# Fitting a helical minibinder to a cyclic nucleotide-binding protein

A methionine on one of the target's helices offers its flexible, nonpolar side chain to both helices of the starting binder. The target is a cyclic nucleotide-binding domain-containing protein from Betaproteobacteria, and the binder is a 66-residue miniprotein. All structures and effects described here are computed predictions, and none is confirmed by experiment.

Target sequence: MWILSLLKPDPPLASHFMPGKIHHVPAGCALFEEGDAGDTMYILTHGSAEISSPARAVEPLGPGAIVGELSLVAPGPRPATVKARQDCEFVAVDARSFQDIVRDNPAFALEVMRSLARRLPATPQG

Starting binder sequence: SEEEMERFLKKEYEVFEKTKDPEEQYIIAYLYKFAIYYYRLLGDEEKVKEVEKTLKELEEEIKKRQ

Here is the predicted structure of the unmutated complex.
């Protein structure tokens, strides 16, 4: 959960990242759906959600989960659906916010990349 | 750290060489795009050029496999 600590307000440098980027998604509603246009990454900060696509089984998401990160480096439709199981809060991280966070904490970029890599099918369970 | 990033990218390159799944190939190319972004923010132009060269090779290989 250390990634969530990077998003907390910290005088004086961190205050512009919070709280204006919180995105509330009610239980049963989608944050985004496969095929949607999108340019923003999200971090689940409260609640529980799930991610799915036609090619993959539903994967549960808890606080600290990163979704939508591909939009930061690749234009195109969302490859998956993210849906709230409970009322959720997500922090929206657009390209500018991503750059600002990484500039102050380079480890954030690697954590986003590790999250993306964990969903690779070729990293099989055996 | 840059050392951790280098190890990460090397590992993913090895996965790219072995995989036949187009989704995995695209994801690994995206990881290289993130790495370029990372090195640009750090101001490490030498690593930017190195990673960009590798990304171009990956993208060309993806195109051939399609």

That methionine is target Met113. Binder helix 1 meets it with Met5 and Phe8, and helix 2 with Leu31 and Phe34. Helix 2 spans the site, from target Leu120 and Pro121 at one end to Val102 and Pro106 at the other.

Every replacement is in the binder, and each variant is compared with its parent, the best design up to that point.

## Along helix 2

The first variant combines p.Tyr30His and p.Leu41Ile, and is expected to enhance affinity. The smaller histidine keeps tyrosine's contacts with target Leu70 and Val73 but leaves Ala74. Isoleucine reaches target Gln99 and Arg103 as well as Val102, leucine's partner, and binder Tyr37 gains target Val73. Neither replacement can be credited alone, and both pass into the new parent.

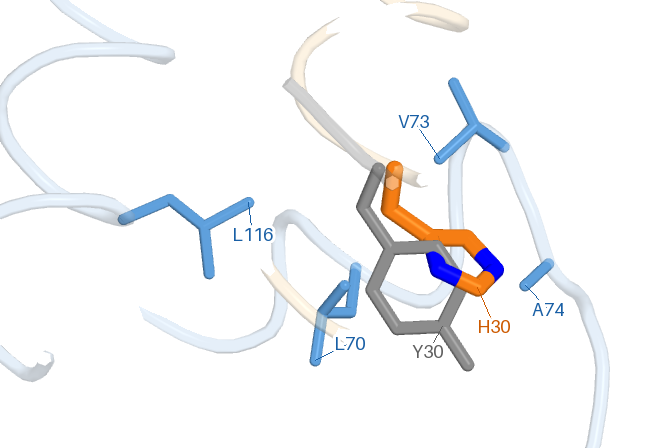
The p.Tyr30His replacement near target Leu70, Val73 and Ala74, with the old side chain gray, the new one orange and target residues blue. Dashes in these pictures mark polar contacts in a single prediction; a bond that most other predictions lack is treated as absent in the text.

Together, p.Leu9Lys and p.Ile27Val are expected to reduce affinity sharply. In the parent, Leu9 on helix 1 grazes target Met113, and Ile27 on helix 2 rests against target Leu116 and Leu120. The variant has no reliably predicted binding position. The added charge, the shortened hydrophobic side chain or both could be responsible, and the parent stays.

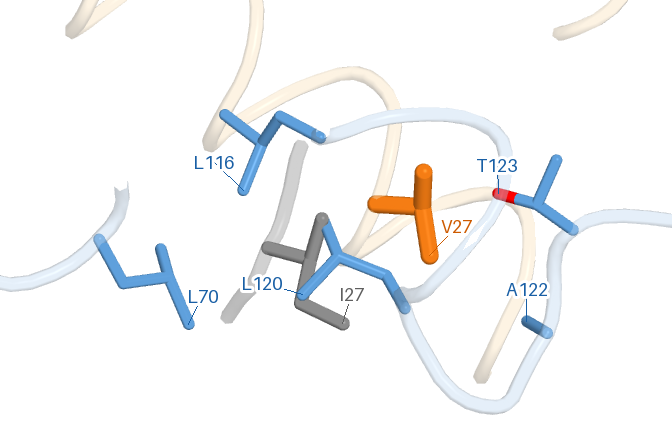
The p.Ile27Val replacement near target Leu70, Leu116 and Leu120.

With p.Phe34Tyr, a large reduction in affinity is expected. Binder Phe34 occupies a mostly nonpolar pocket formed by target Glu69, Leu72, Val73, Phe98, Val112, Met113 and Leu116. Tyrosine adds only a hydroxyl, yet no dependable complex emerges. The pocket probably lacks either the room or the hydrogen-bond partner that a buried hydroxyl needs.

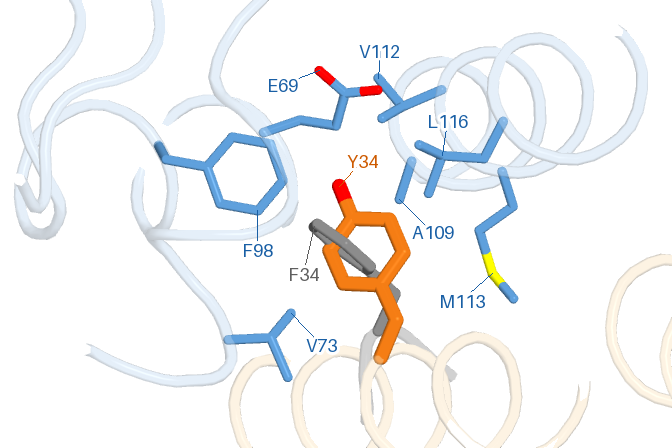
The p.Phe34Tyr replacement among target Glu69, Val73, Phe98, Val112 and Met113.

The replacement p.Ile41Phe is expected to reduce affinity greatly. Isoleucine lies against target Gln99, Val102 and Arg103, whereas the phenylalanine variant cannot be placed with confidence. Leucine and isoleucine are both accommodated here, which suggests that a rigid ring is too bulky for this stretch of target helix.

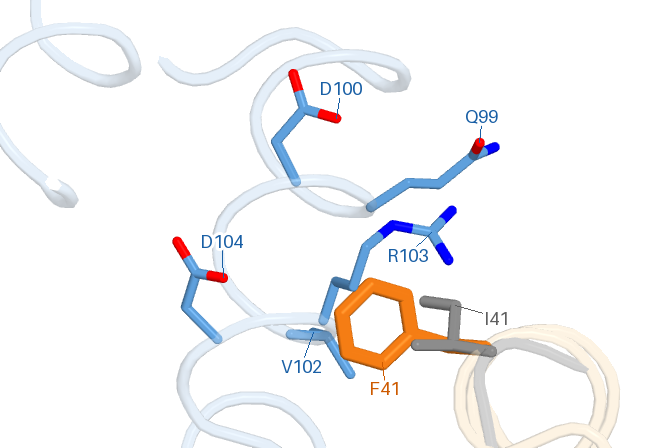
The p.Ile41Phe variant laid onto the parent's pose, near target Gln99, Val102 and Arg103.

For p.Leu31Phe, the expectation is much reduced affinity. The ring keeps leucine's contacts with target Met113 and Leu116 and adds Ala117 and Leu120. Elsewhere, binder Glu24 loses target Leu120, Phe34 loses Leu116, and Ile41 loses Gln99. The larger side chain may prop helix 2 away from the surface, so that a local gain costs packing along its length.

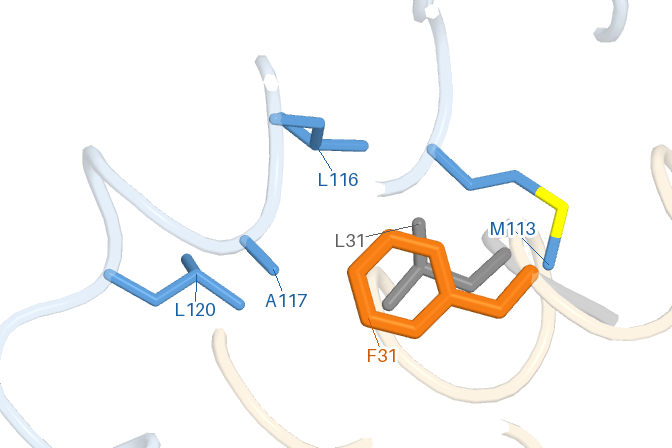
The p.Leu31Phe replacement beside target Met113, Leu116, Ala117 and Leu120.

Next door, p.His30Phe is expected to reduce affinity substantially. Phenylalanine adds target Ala74 to histidine's Leu70 and Val73, while binder Lys33 loses Val73. These modest shifts do not readily explain so large an effect. Histidine and the original tyrosine both carry a polar group, so this position may prefer a ring with some polarity.

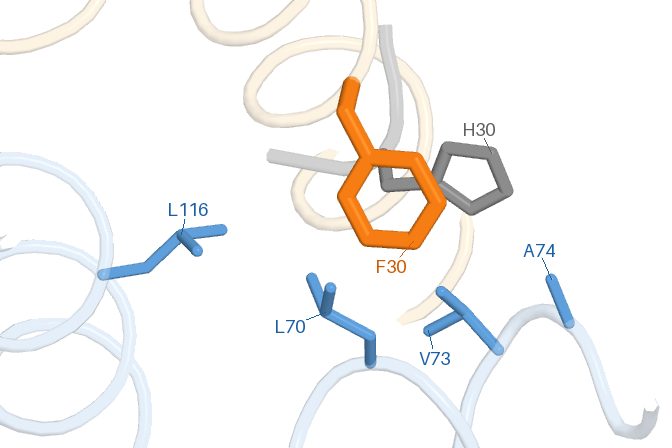
The p.His30Phe replacement beside target Leu70, Val73 and Ala74.

## Both helices around target Met113

On helix 1, p.Met5Ile is expected to reduce affinity. Both side chains touch target Leu110 and Met113, so the contacts alone give no reason. Flexible methionine may settle against this surface more easily than isoleucine, which branches close to the backbone.

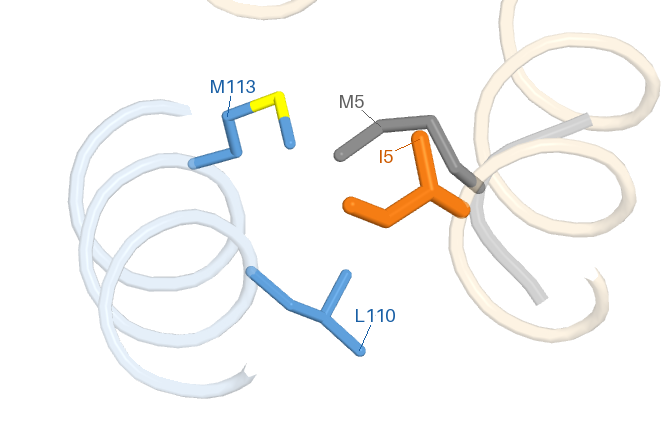
The p.Met5Ile replacement next to target Leu110 and Met113.

Back on helix 2, p.Leu31Tyr is expected to reduce affinity severely. Leucine fits against target Met113 and Leu116, but with tyrosine the binder's placement becomes uncertain. Tyrosine probably repeats the crowding suspected for phenylalanine while also bringing a hydroxyl into nonpolar surroundings.

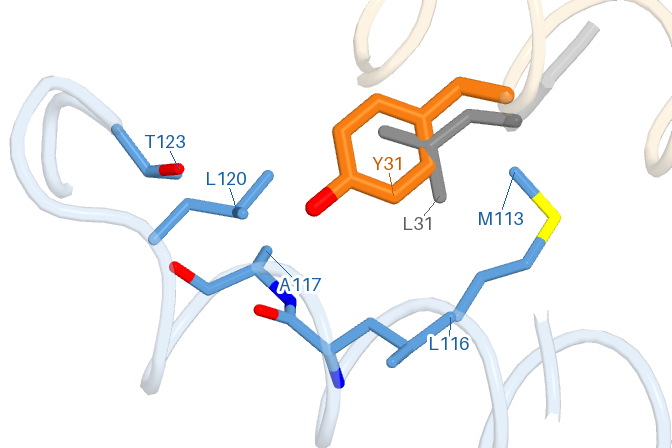
The p.Leu31Tyr replacement among target Met113, Leu116, Ala117 and Leu120.

At the same position, p.Leu31Met is expected to reduce affinity, though less than either ring. Methionine extends beyond target Met113 and Leu116 to Ala117 and Leu120, while binder Phe8 loses target Leu110 and His30 loses Val73. Its flexibility may soften the cost of the extra reach. The parent keeps leucine.

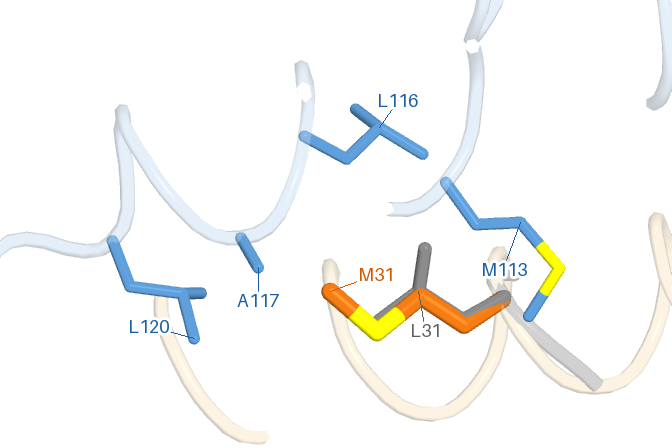
The p.Leu31Met replacement with target Met113, Leu116, Ala117 and Leu120.

Pairing p.Phe8Lys with p.Leu31Ala brings a steep expected reduction in affinity. The parent's Phe8 covers target Leu110, Met113 and Arg114, and Leu31 covers Met113 and Leu116. Without them, no credible binding arrangement is predicted. Stripping nonpolar surface from around Met113 is a plausible cause, although the two effects cannot be separated.

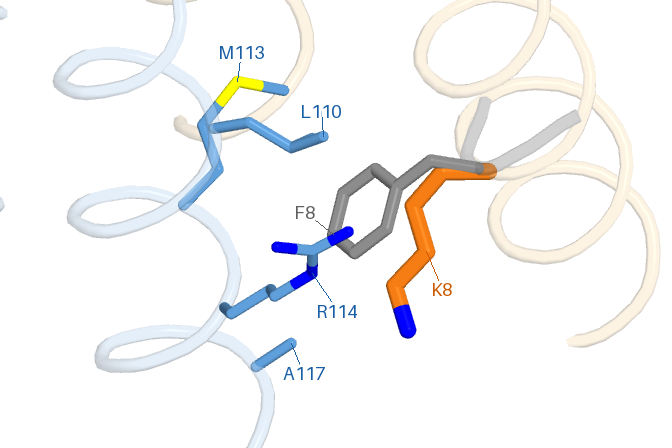
The p.Phe8Lys replacement, laid onto the parent's pose, near target Leu110, Met113 and Arg114.

The variant p.Lys11Asn is expected to leave affinity about the same. Neither side chain at this helix 1 position makes a lasting contact with the target, which probably explains why losing the charge matters little. The replacement is not carried forward.

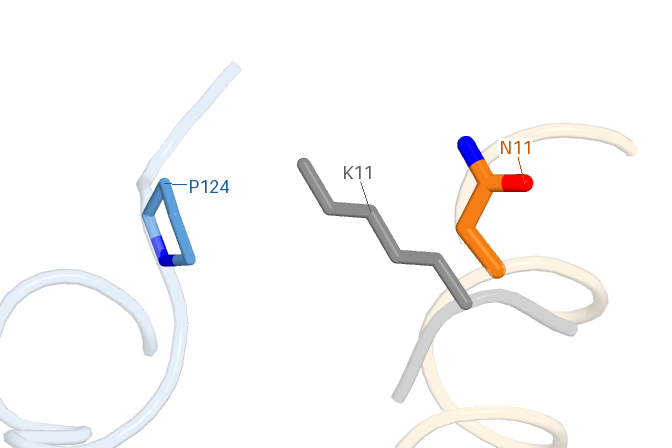
The p.Lys11Asn replacement, shown with target Pro124.

Introducing p.Leu9Arg is expected to reduce affinity strongly. Leucine only brushes target Met113, yet the arginine variant yields no trustworthy complex. Both variants with a positive charge here fare badly, and this one has no second replacement to blame. Leu9 may help hold the binder's helices together, a role that target contacts would not reveal.

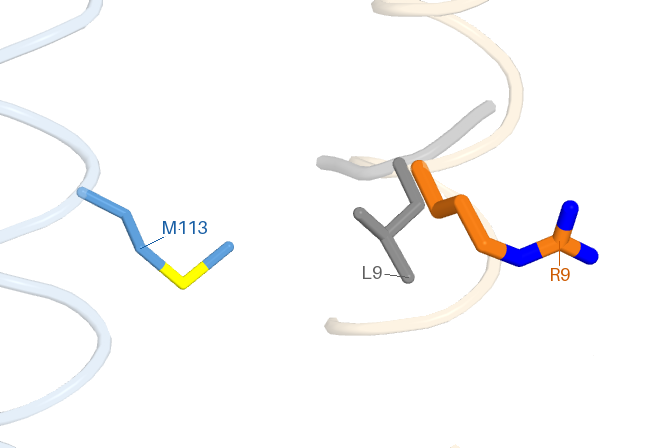
The p.Leu9Arg variant laid onto the parent's pose, near target Met113.

The combination of p.Glu4Ser and p.Phe34Trp is expected to reduce affinity by a wide margin. Position 4 on helix 1 skims target Leu110 either way. Tryptophan retains most of phenylalanine's pocket contacts but loses target Leu116, and binder His30 loses Val73. An oversized ring seems the likelier cause, though this variant does not isolate it.

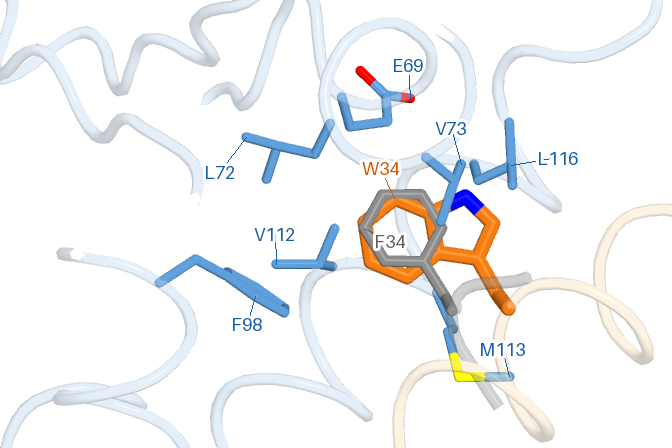
The p.Phe34Trp replacement among target Leu72, Val73, Phe98, Met113 and Leu116.

## The flanks near target Leu120 and Phe98

On helix 1, p.Glu12Gln is expected to enhance affinity. Like glutamate, glutamine makes only glancing contact with target Ala117 and Leu120. Elsewhere, binder Glu4 gains a salt bridge to target Arg114, and Ile27 reaches Arg119. A neutral amide may be easier than a negative charge to accommodate beside nonpolar residues. This variant becomes the parent.

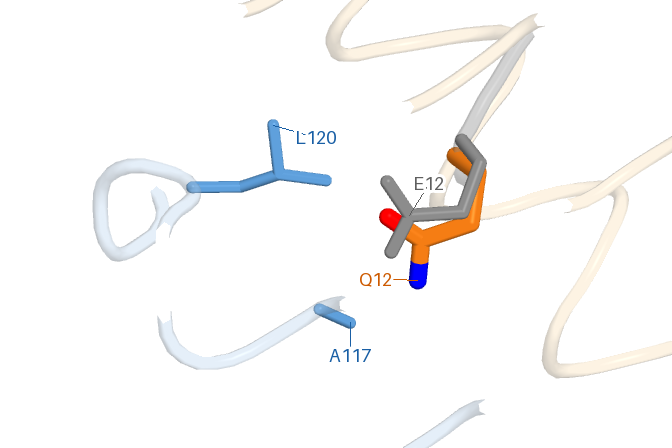
The p.Glu12Gln replacement near target Ala117 and Leu120.

With p.Tyr37Ile on helix 2, enhanced affinity is expected. Isoleucine leans on target Phe98, as tyrosine does in the parent. Binder Tyr26 gains target Leu70, while the salt bridge from Glu4 to Arg114 disappears, suggesting that it is dispensable. The compact side chain may let the helix seat better, and it joins the parent.

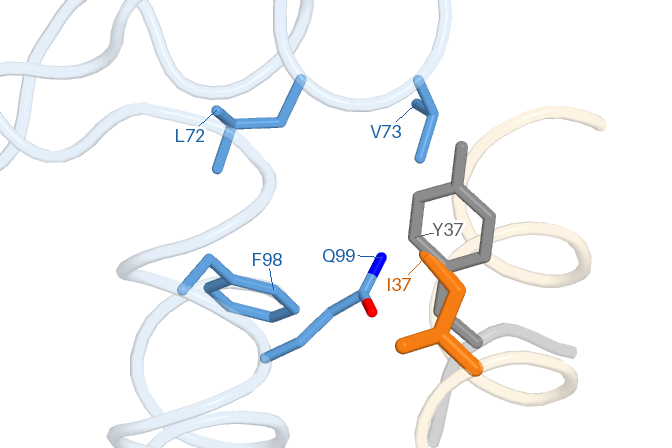
The p.Tyr37Ile replacement near target Leu72, Val73, Phe98 and Gln99.

Near the start of helix 2, p.Glu24Asp leaves expected affinity essentially unchanged. Aspartate is one carbon shorter but keeps both the charge and the contacts with target Leu120 and Pro121. The difference in reach seems unimportant, and the parent retains Glu24.

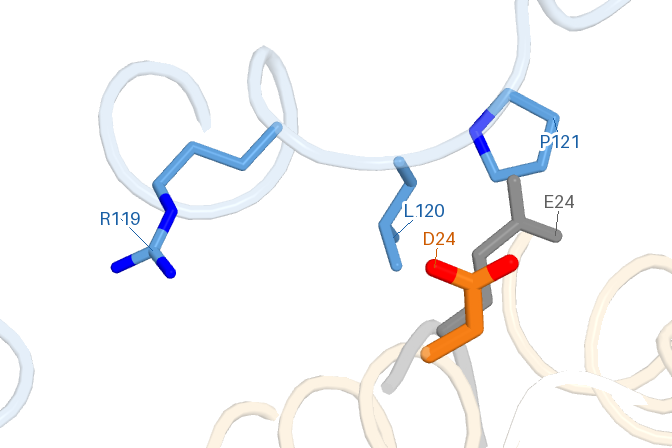
The p.Glu24Asp replacement beside target Arg119, Leu120 and Pro121.

A variant carrying p.Ile28Pro and p.Ile41Lys is expected to reduce affinity drastically. In the parent, Ile28 touches target Leu120, and Ile41 meets Gln99, Val102 and Arg103. The variant finds no convincing position on the target. Proline, lacking a backbone hydrogen-bond donor, may distort helix 2, and lysine may be repelled by Arg103. Either could account for the result, and neither is kept.

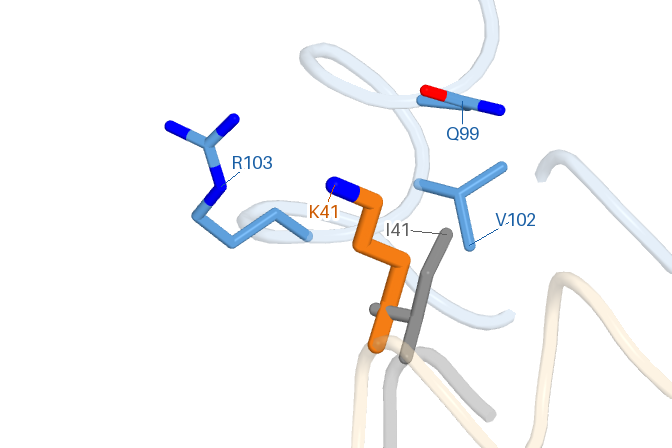
The p.Ile41Lys replacement near target Gln99, Val102 and Arg103.

## The interface as a whole

The best design carries p.Glu12Gln, p.Tyr30His, p.Tyr37Ile and p.Leu41Ile, which together are expected to enhance affinity greatly over the starting binder.

Final binder sequence: SEEEMERFLKKQYEVFEKTKDPEEQYIIAHLYKFAIIYYRILGDEEKVKEVEKTLKELEEEIKKRQ

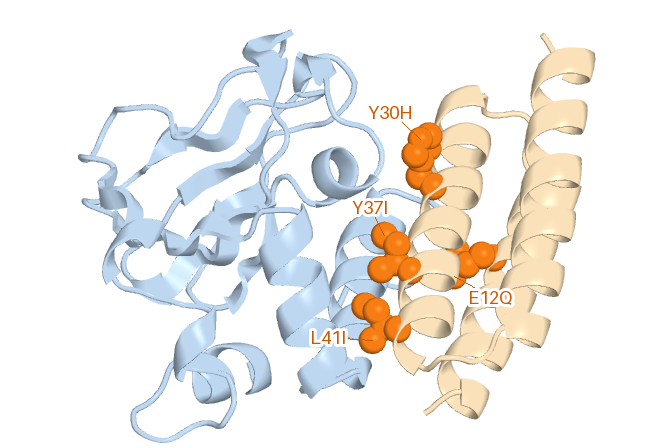
The final complex, with the target pale blue, the binder pale orange and side chains that differ from the start as orange spheres.

The predictions favor a closely fitted hydrophobic core around target Met113. On the binder, that means phenylalanine at 34 for the pocket and leucine at 31 beside it, supported by Met5 and Leu9. Binder Phe8, Ile27 and Ile28 supply further nonpolar packing, although each is replaced only in combination.

Around this core, the favored binder has isoleucine at 37 against target Phe98, isoleucine at 41 against target Val102, histidine at 30 beside target Leu70 and Val73, and neutral glutamine at 12. Binder positions 11 and 24 tolerate the polar alternatives tried.

The predictions argue against aromatic rings at binder positions 31 and 41, phenylalanine at 30, a larger or hydroxyl-bearing ring at 34, positive charge at 9 and, less certainly, proline within helix 2. On this target they favor side chains that preserve their neighbors' packing over those that simply reach more of the surface.